# Exploring a minibinder's interface with a DUF5615 protein

A tryptophan sits in a helix of the target, a bacterial DUF5615 domain-containing protein, near a strand where leucines alternate with positively charged residues. An 82-residue minibinder is modelled against this site. All structures and binding effects here are computed predictions, and experiments might show something different.

Target sequence: MKIKLDENLPVSLAVALRQLGHDTDTVADENLCGCPDDAVWQGAQGEGRFLVTQDLDFSDARRFTPGTHAGILLLRLKEPGMTALEGHVLRLFRNEPVETWSGRLVIATDLKLRLR

Starting binder: SGPVTIKLKPQSFEQSRVLFEFLMYLSKDLGMDVEVEYIPVKSKKEVRRRFREFAEKYIKSERARKIVEEYERRMVELWKDN

Folding the sequences together gives this model.
Amino acid sequence: MKIKLDENLPVSLAVALRQLGHDTDTVADENLCGCPDDAVWQGAQGEGRFLVTQDLDFSDARRFTPGTHAGILLLRLKEPGMTALEGHVLRLFRNEPVETWSGRLVIATDLKLRLR
Amino acid sequence: SGPVTIKLKPQSFEQSRVLFEFLMYLSKDLGMDVEVEYIPVKSKKEVRRRFREFAEKYIKSERARKIVEEYERRMVELWKDN
Repeated sequence: MKIKLDENLPVSLAVALRQLGHDTDTVADENLCGCPDDAVWQGAQGEGRFLVTQDLDFSDARRFTPGTHAGILLLRLKEPGMTALEGHVLRLFRNEPVETWSGRLVIATDLKLRLR
Repeated sequence: SGPVTIKLKPQSFEQSRVLFEFLMYLSKDLGMDVEVEYIPVKSKKEVRRRFREFAEKYIKSERARKIVEEYERRMVELWKDN
């Protein structure tokens, strides 16, 4: 699966996702750190990459209409430390059919997945 | 108001695939705002009960109820009792 990690996610997560066989880019690898959300979004869409982010600006389903993008995983953990973020994302990618999330906004909290 | 919540933790990758096909049907075809809360379920009987209660509460069309019954059947078939 082709993935883009937003700049607010640990670089170790990119390494782990690559070890699981996913083609993973980060904002840091593409020298996009500090860029507006639109630039991160346009980069992900231009490469057909599933975006993993914590940025609530991506929660608006009217702006990110299903079927018009490569998909978004929005993380909303109660205590979003780097270890918790990495562990939760890896748990999802190991245990969930994440390729079926293409074109959808998936909001993940600690115990819930919401599909928009 | 808030999303309609399905309370079911899949035990396997195949069960999760069926669950997300179901969520996609509810969202895309029925226009429902849906989420799943991962609650462990120990038996096929309890899975069937949760699907039937969900359909009774939220699914008004007879056509949609038959489709939800098919998802129930697929999930029950895959379920492993604890």

The binder's first helix lays Phe20 against target Pro97, Trp101 and Leu113. Its second strand pairs with the target's strand through backbone hydrogen bonds from Val34 to Leu115 and from Val36 to Leu113.

Each mutant is made from, and compared with, the parent, meaning the best design so far. Residues discussed with numbers up to 38 are the binder's, and higher numbers are the target's.

## 1. Positions 16 and 37

Does changing serine 16 to methionine and glutamate 37 to lysine strengthen or weaken the complex? It weakens the predicted complex greatly. No reliable pose emerges, so the reasons are inferred: methionine cannot replace the serine's hydrogen bond to target Glu96, and lysine brings a like charge toward Lys112. The starting design remains the parent.

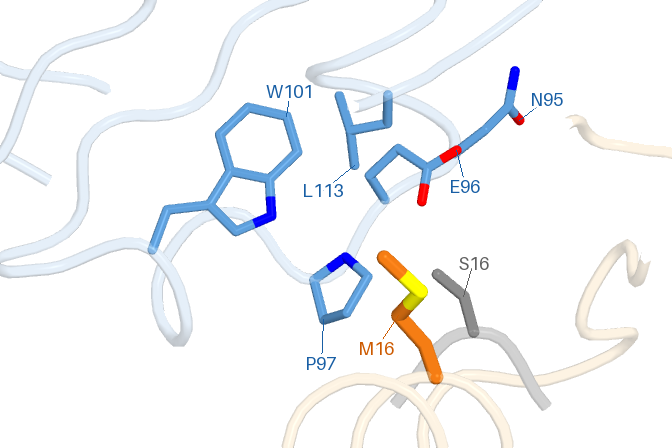
Serine 16 (gray) to methionine (orange), with target Asn95, Glu96, Pro97, Trp101 and Leu113 in blue. Throughout, dashed lines are the polar contacts of just the one model drawn; some don't hold up in repeat predictions, and the text doesn't count them.

## 2. Positions 27 and 37

Would changing serine 27 to lysine and glutamate 37 to phenylalanine improve our hit? No, it is a large predicted setback, and the binder's placement becomes uncertain. Ser27 hydrogen-bonds to target Arg104, which lysine may repel, while phenylalanine removes a negative charge beside Lys112.

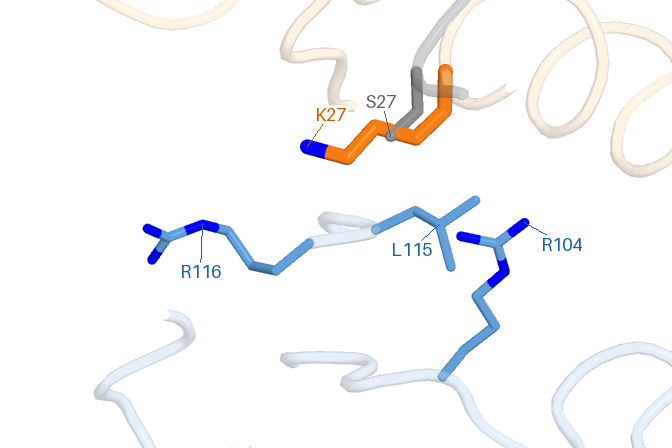
Serine 27 to lysine, with target Arg104, Leu115 and Arg116.

## 3. Positions 3 and 16

If we change proline 3 to tryptophan and serine 16 to alanine, does the binder hold on any differently? Yes, its predicted hold is far weaker, with no dependable pose to inspect. Tryptophan may be too bulky where Pro3 rests on target Arg114, and alanine has no hydroxyl for Glu96.

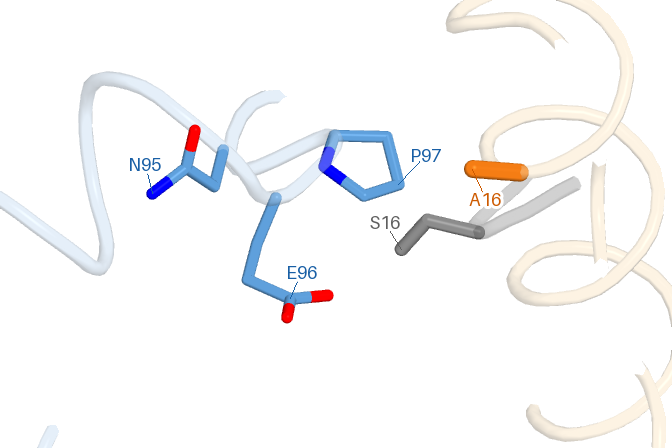
Serine 16 to alanine, with target Asn95, Glu96 and Pro97.

## 4. Positions 16 and 27

Is the complex stronger or weaker after changing serine 16 to arginine and serine 27 to valine? It is predicted to be stronger. Arg16 turns the hydrogen bond with target Glu96 into a salt bridge, bonds to the backbone of Asn95 and lies against Glu96 and Pro97. Val27 trades a hydrogen bond to Arg104 for packing against Leu115 and Arg116, while binder Lys28 now meets Arg104.

A long cation beside an acid and a nonpolar group beside a leucine are both plausible gains, though their shares cannot be separated. This mutant becomes the parent.

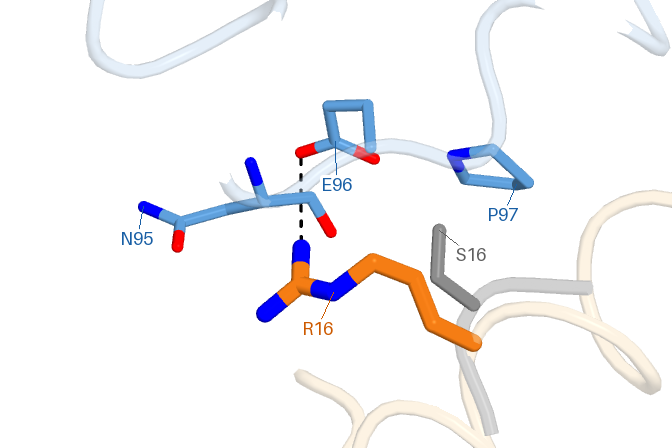
Serine 16 to arginine, with target Asn95, Glu96 and Pro97.

## 5. Positions 35 and 38

Would we gain by changing glutamate 35 to glutamine and tyrosine 38 to phenylalanine? No, the prediction is a setback. Gln35 still touches target Lys112 and Arg114 but loses the salt bridge to Lys112. Phe38, lacking the hydroxyl that bonds to Glu96, leans on Leu113 instead. Both changes roughly preserve shape, which suggests that the polar groups matter.

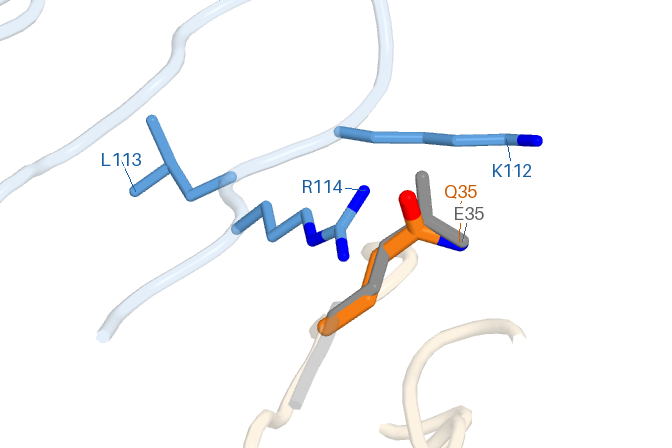
Glutamate 35 to glutamine, with target Lys112, Leu113 and Arg114.

## 6. Positions 13 and 32

Does the binder's grip differ if we change phenylalanine 13 to glutamate and methionine 32 to leucine? Yes, it is expected to hold on better. The contacts do not explain why: Glu13 gives up the ring's contact with target Pro97 and finds no lasting partner, and Leu32 only grazes Leu115, as methionine does. Both changes are carried forward.

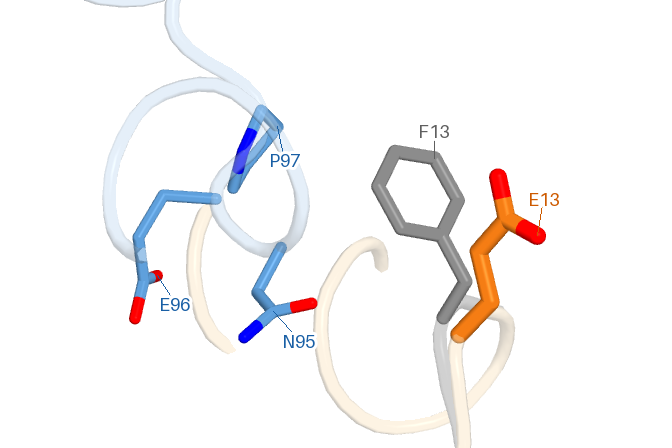
Phenylalanine 13 to glutamate, with target Asn95, Glu96 and Pro97.

## 7. Positions 28 and 34

Does changing lysine 28 to tyrosine and valine 34 to serine tighten or loosen the complex? It loosens the modelled complex severely. Tyr28 reaches beyond target Arg104 to Pro66, Leu115 and Arg116, but Ser34 loses the backbone hydrogen bond to Leu115. Valine favors strands more than serine does, so disturbed pairing may outweigh the ring's new contacts.

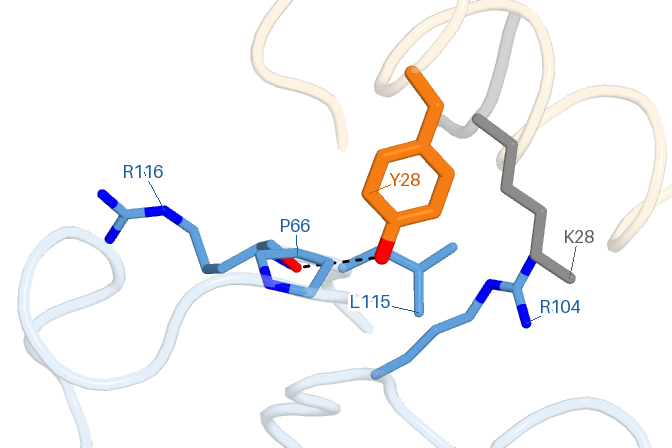
Lysine 28 to tyrosine, with target Pro66, Arg104, Leu115 and Arg116.

## 8. Positions 29 and 37

Would changing aspartate 29 to glutamate and glutamate 37 to tyrosine improve on the parent? No, predicted binding declines. Neither acid at 29 steadily engages the target. Tyr37 stays against target Lys112 without complementing its charge, and binder Phe20 and Val36 both lose their packing against Leu113. Either loss could contribute.

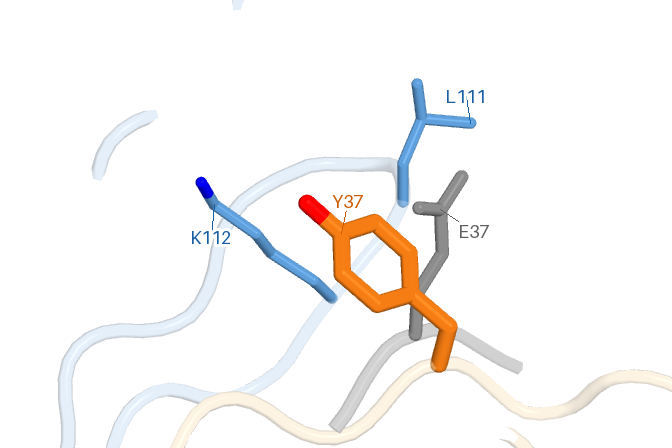
Glutamate 37 to tyrosine, with target Leu111 and Lys112.

## 9. Positions 33 and 36

If we change aspartate 33 to glutamate and valine 36 to arginine, is the hold any different? Yes, the binder is predicted to lose much of it. Glu33 adds a salt bridge to target Arg116, and Arg36 forms one with Glu96. However, binder Arg16 loses its links to Glu96 and Asn95. The two binder arginines may be competing for one acid.

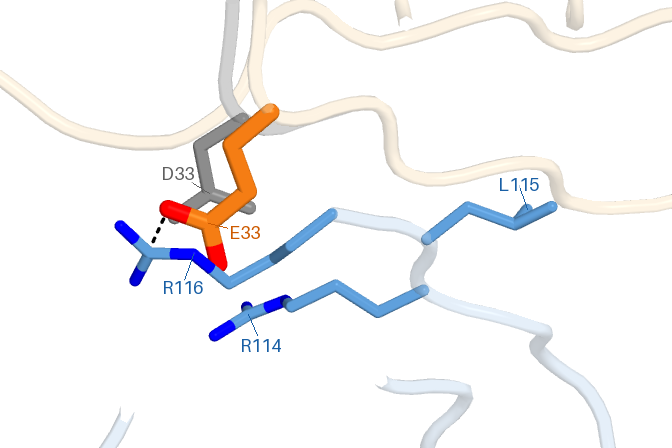
Aspartate 33 to glutamate, with target Arg114, Leu115 and Arg116.

## 10. Positions 17 and 34

Does changing arginine 17 to tyrosine and valine 34 to aspartate strengthen or weaken binding? Predicted binding weakens sharply, and no trustworthy pose remains. Tyrosine cannot keep Arg17's salt bridge to target Glu99, and aspartate, a poor strand former, probably unsettles the pairing with Leu115.

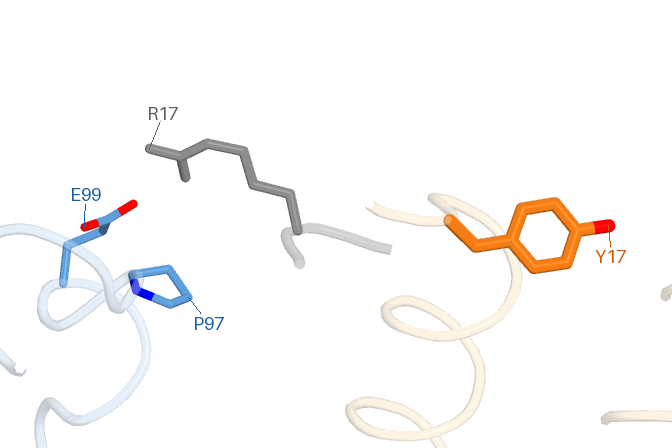
Arginine 17 to tyrosine, overlaid on the parent's pose, with target Pro97 and Glu99.

## 11. Positions 28 and 35

Would our hit benefit from changing lysine 28 to tyrosine and glutamate 35 to tyrosine? No, this is a major computed setback that leaves the arrangement unresolved. The salt bridge from Glu35 to target Lys112 is no longer possible, and a ring at 28 may fit poorly near Arg104.

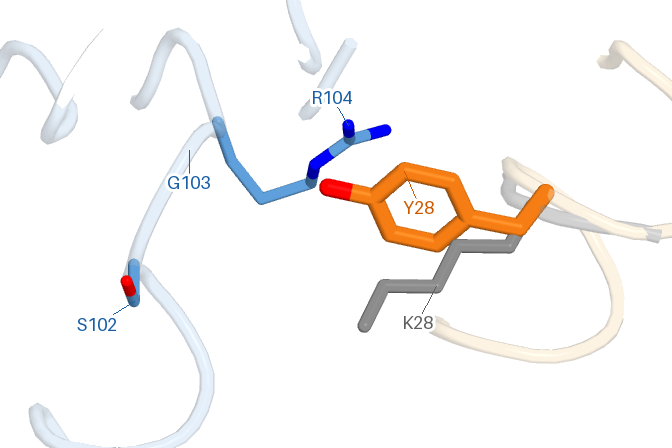
Lysine 28 to tyrosine, overlaid on the parent's pose, with target Ser102, Gly103 and Arg104.

## 12. Positions 33 and 37

Does the binder hold on differently after changing aspartate 33 to glutamate and glutamate 37 to tyrosine? Yes, its predicted hold slips. Glu33 forms salt bridges to both target Arg114 and Arg116, yet binder Phe20 and Val36 again stop packing against Leu113. Mutant 8 shares that loss and Tyr37, which casts suspicion on the tyrosine without isolating it.

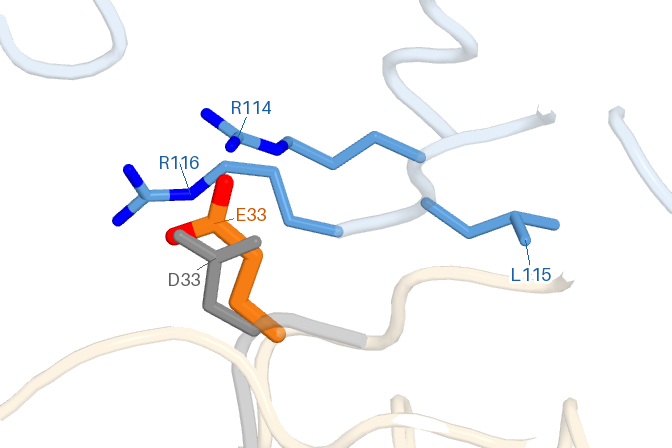
Aspartate 33 to glutamate, with target Arg114, Leu115 and Arg116.

## 13. Positions 35 and 38

Is the complex firmer or weaker if we change glutamate 35 to tyrosine and tyrosine 38 to phenylalanine? It is predicted to be much weaker. As in mutant 5, the salt bridge to target Lys112 and the hydrogen bond to Glu96 disappear. Unlike glutamine, Tyr35 leaves Lys112 altogether for Arg114, which may deepen the loss, although the parents differ.

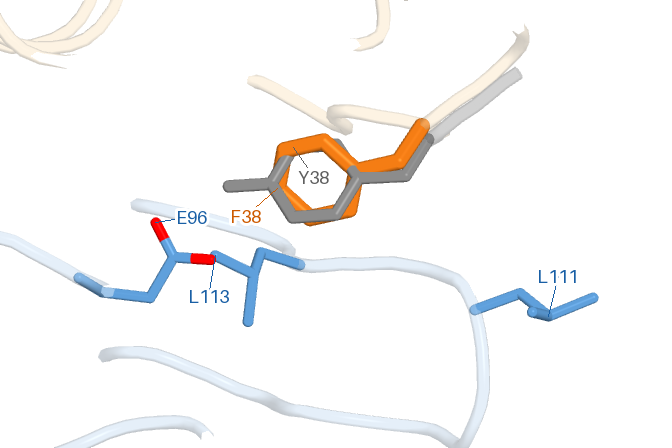
Tyrosine 38 to phenylalanine, with target Glu96, Leu111 and Leu113.

## 14. Positions 20 and 24

Would changing phenylalanine 20 to methionine and methionine 24 to leucine improve our hit? Yes, it is a predicted improvement. Met20 keeps target Pro97 and Trp101 while releasing Leu113, and Leu24 adds Thr100 to its contact with Arg104. Binder Arg16 also gains packing against Asn95, and Glu35 against Arg114. The reshaped nonpolar pair may let the helix seat more comfortably. This mutant becomes the parent.

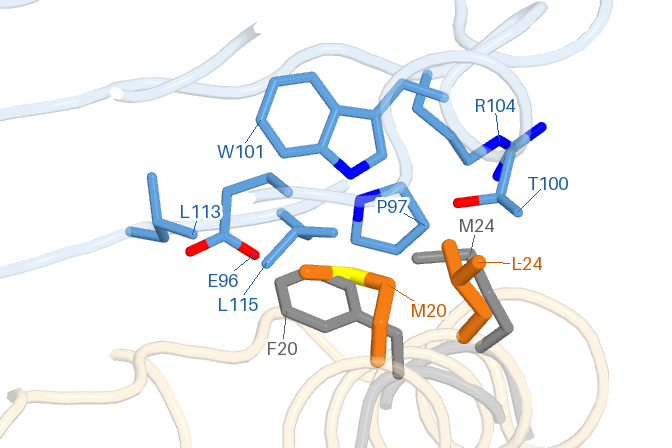
Phenylalanine 20 to methionine and methionine 24 to leucine, with target Pro97, Thr100, Trp101, Arg104 and Leu113.

## 15. Positions 37 and 38

If we change glutamate 37 to asparagine and tyrosine 38 to phenylalanine, does the grip differ? Yes, it is expected to loosen. Asn37 touches target Lys112 without a charge, and Phe38 exchanges the Glu96 hydrogen bond for packing along Leu111, Lys112 and Leu113. Binder Arg16 also loses its salt bridge to Glu96, so the tyrosine may help organize that contact in this parent.

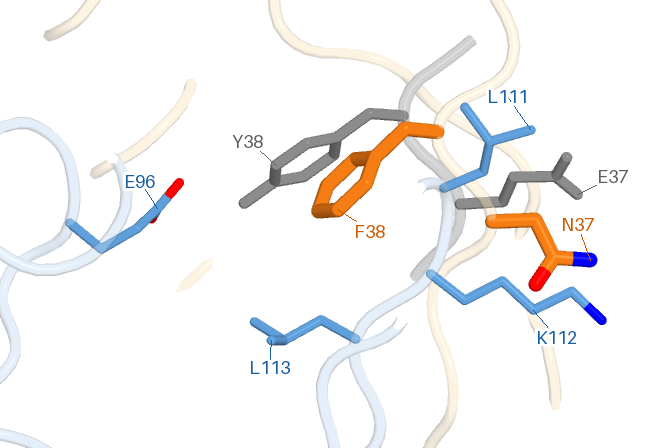
Tyrosine 38 to phenylalanine and glutamate 37 to asparagine, with target Glu96, Leu111, Lys112 and Leu113.

## 16. Positions 37 and 38

Does changing glutamate 37 to arginine and tyrosine 38 to threonine strengthen or weaken the complex? It weakens the computed complex greatly. Arg37 puts a positive charge close to target Lys112, and the short Thr38 bonds to the backbone of Leu111 but not to Glu96. Repulsion and lost reach probably both count.

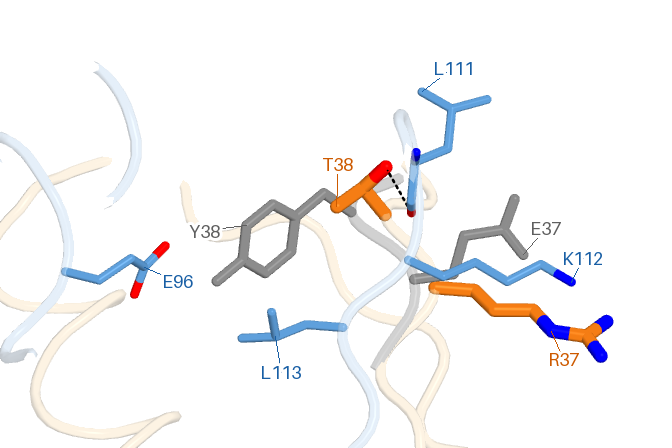
Tyrosine 38 to threonine and glutamate 37 to arginine, with target Glu96, Leu111, Lys112 and Leu113.

## 17. Positions 28 and 34

Would changing lysine 28 to aspartate and valine 34 to phenylalanine give a better binder? No, predicted binding falls steeply. Locally all looks well, since Asp28 forms a salt bridge with target Arg104 and Phe34 keeps the backbone bond to Leu115. Elsewhere, binder Arg16 loses its bond to Asn95 and Leu24 leaves Thr100, suggesting that the helix shifts.

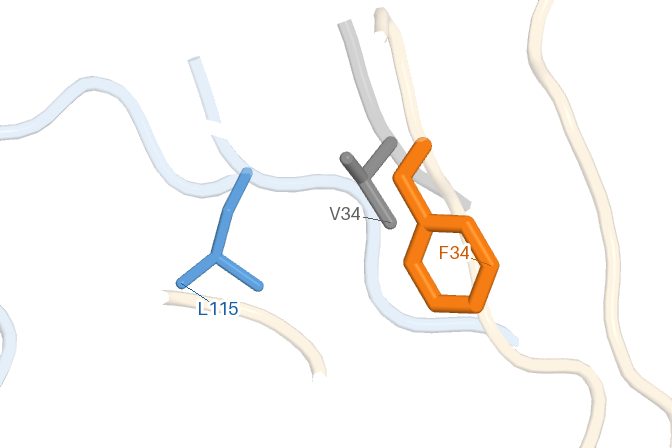
Valine 34 to phenylalanine, with target Leu115.

## 18. Positions 32 and 34

Does the binder hold the target differently if we change leucine 32 to valine and valine 34 to glutamate? Yes, its modelled hold is far poorer. Glu34 keeps the backbone bond to target Leu115, Val32 loses a faint contact there, and binder Lys28 leaves Arg104. These small differences hardly explain the drop, though a charge at 34 may suit its nonpolar surroundings badly.

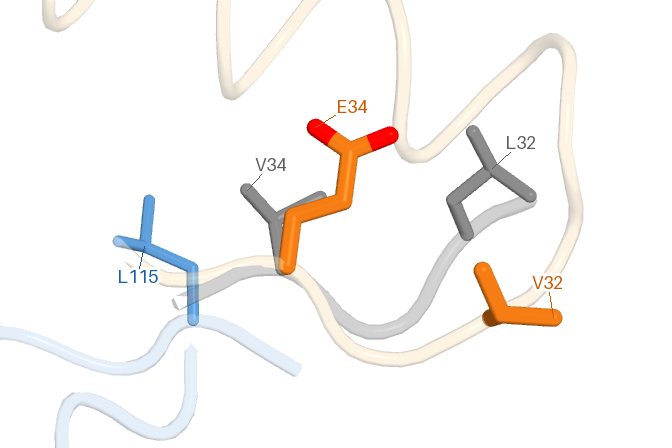
Valine 34 to glutamate and leucine 32 to valine, with target Leu115.

## 19. Positions 27 and 35

Is the complex stronger or weaker after changing valine 27 to alanine and glutamate 35 to arginine? It is predicted to be far weaker, with no convincing placement. Alanine presumably covers less of target Leu115 and Arg116, while arginine replaces a salt bridge with likely repulsion from Lys112 and Arg114.

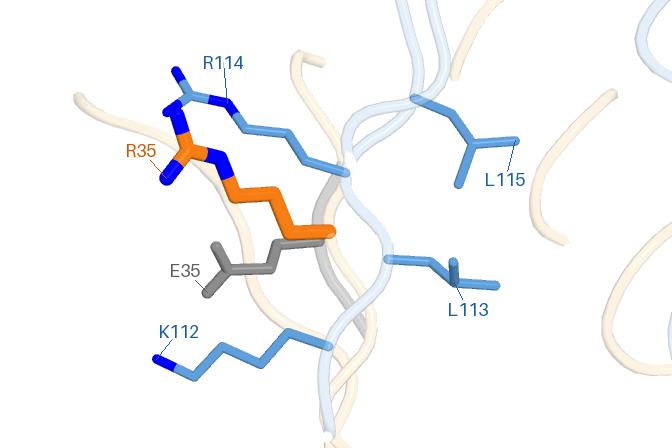
Glutamate 35 to arginine, overlaid on the parent's pose, with target Lys112, Leu113, Arg114 and Leu115.

## What this target wants

The best design is mutant 14, predicted to bind far better than the start. It carries phenylalanine 13 to glutamate, serine 16 to arginine, phenylalanine 20 to methionine, methionine 24 to leucine, serine 27 to valine and methionine 32 to leucine.

Final binder: SGPVTIKLKPQSEEQRRVLMEFLLYLVKDLGLDVEVEYIPVKSKKEVRRRFREFAEKYIKSERARKIVEEYERRMVELWKDN

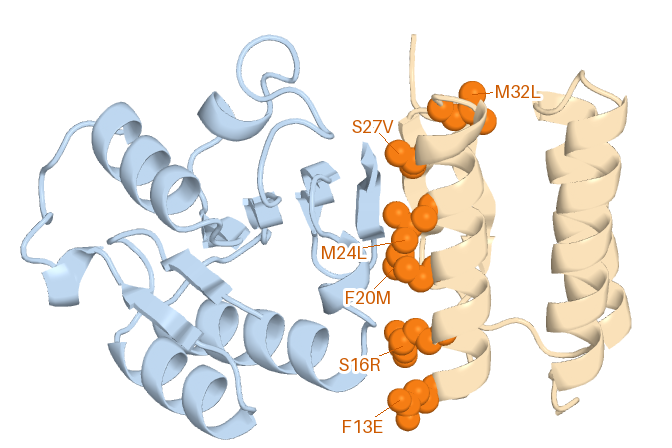
The final complex, with the target in pale blue, the binder in pale orange and side chains that differ from the start as orange spheres.

Because the changes come in pairs, preferences at single positions are inferences. On the binder's helix, the predictions favor arginines at 16 and 17, facing target Glu96 and Glu99. Moderately sized nonpolar side chains follow: Met20 against Pro97 and Trp101, Leu24 against Thr100 and Arg104, and Val27 against Leu115 and Arg116. Lys28 stays beside Arg104. Glu13 and Leu32 help as a pair, for reasons the contacts leave open.

On the binder's strand, the predictions favor valines at 34 and 36, whose backbones pair with target Leu115 and Leu113. Alternating with them, Asp33, Glu35 and Glu37 offer negative charge to the target's row of Arg116, Arg114 and Lys112. Just beyond, Tyr38 supplies both the reach and the hydroxyl to bond with Glu96.

The predictions disfavor mutants that replace Val34, neutralize or reverse the charge at 35 or 37, remove the tyrosine at 38, or give Arg16 a rival for Glu96. Extra rings and salt bridges bring no predicted benefit when the existing helix contacts or strand pairing give way around them.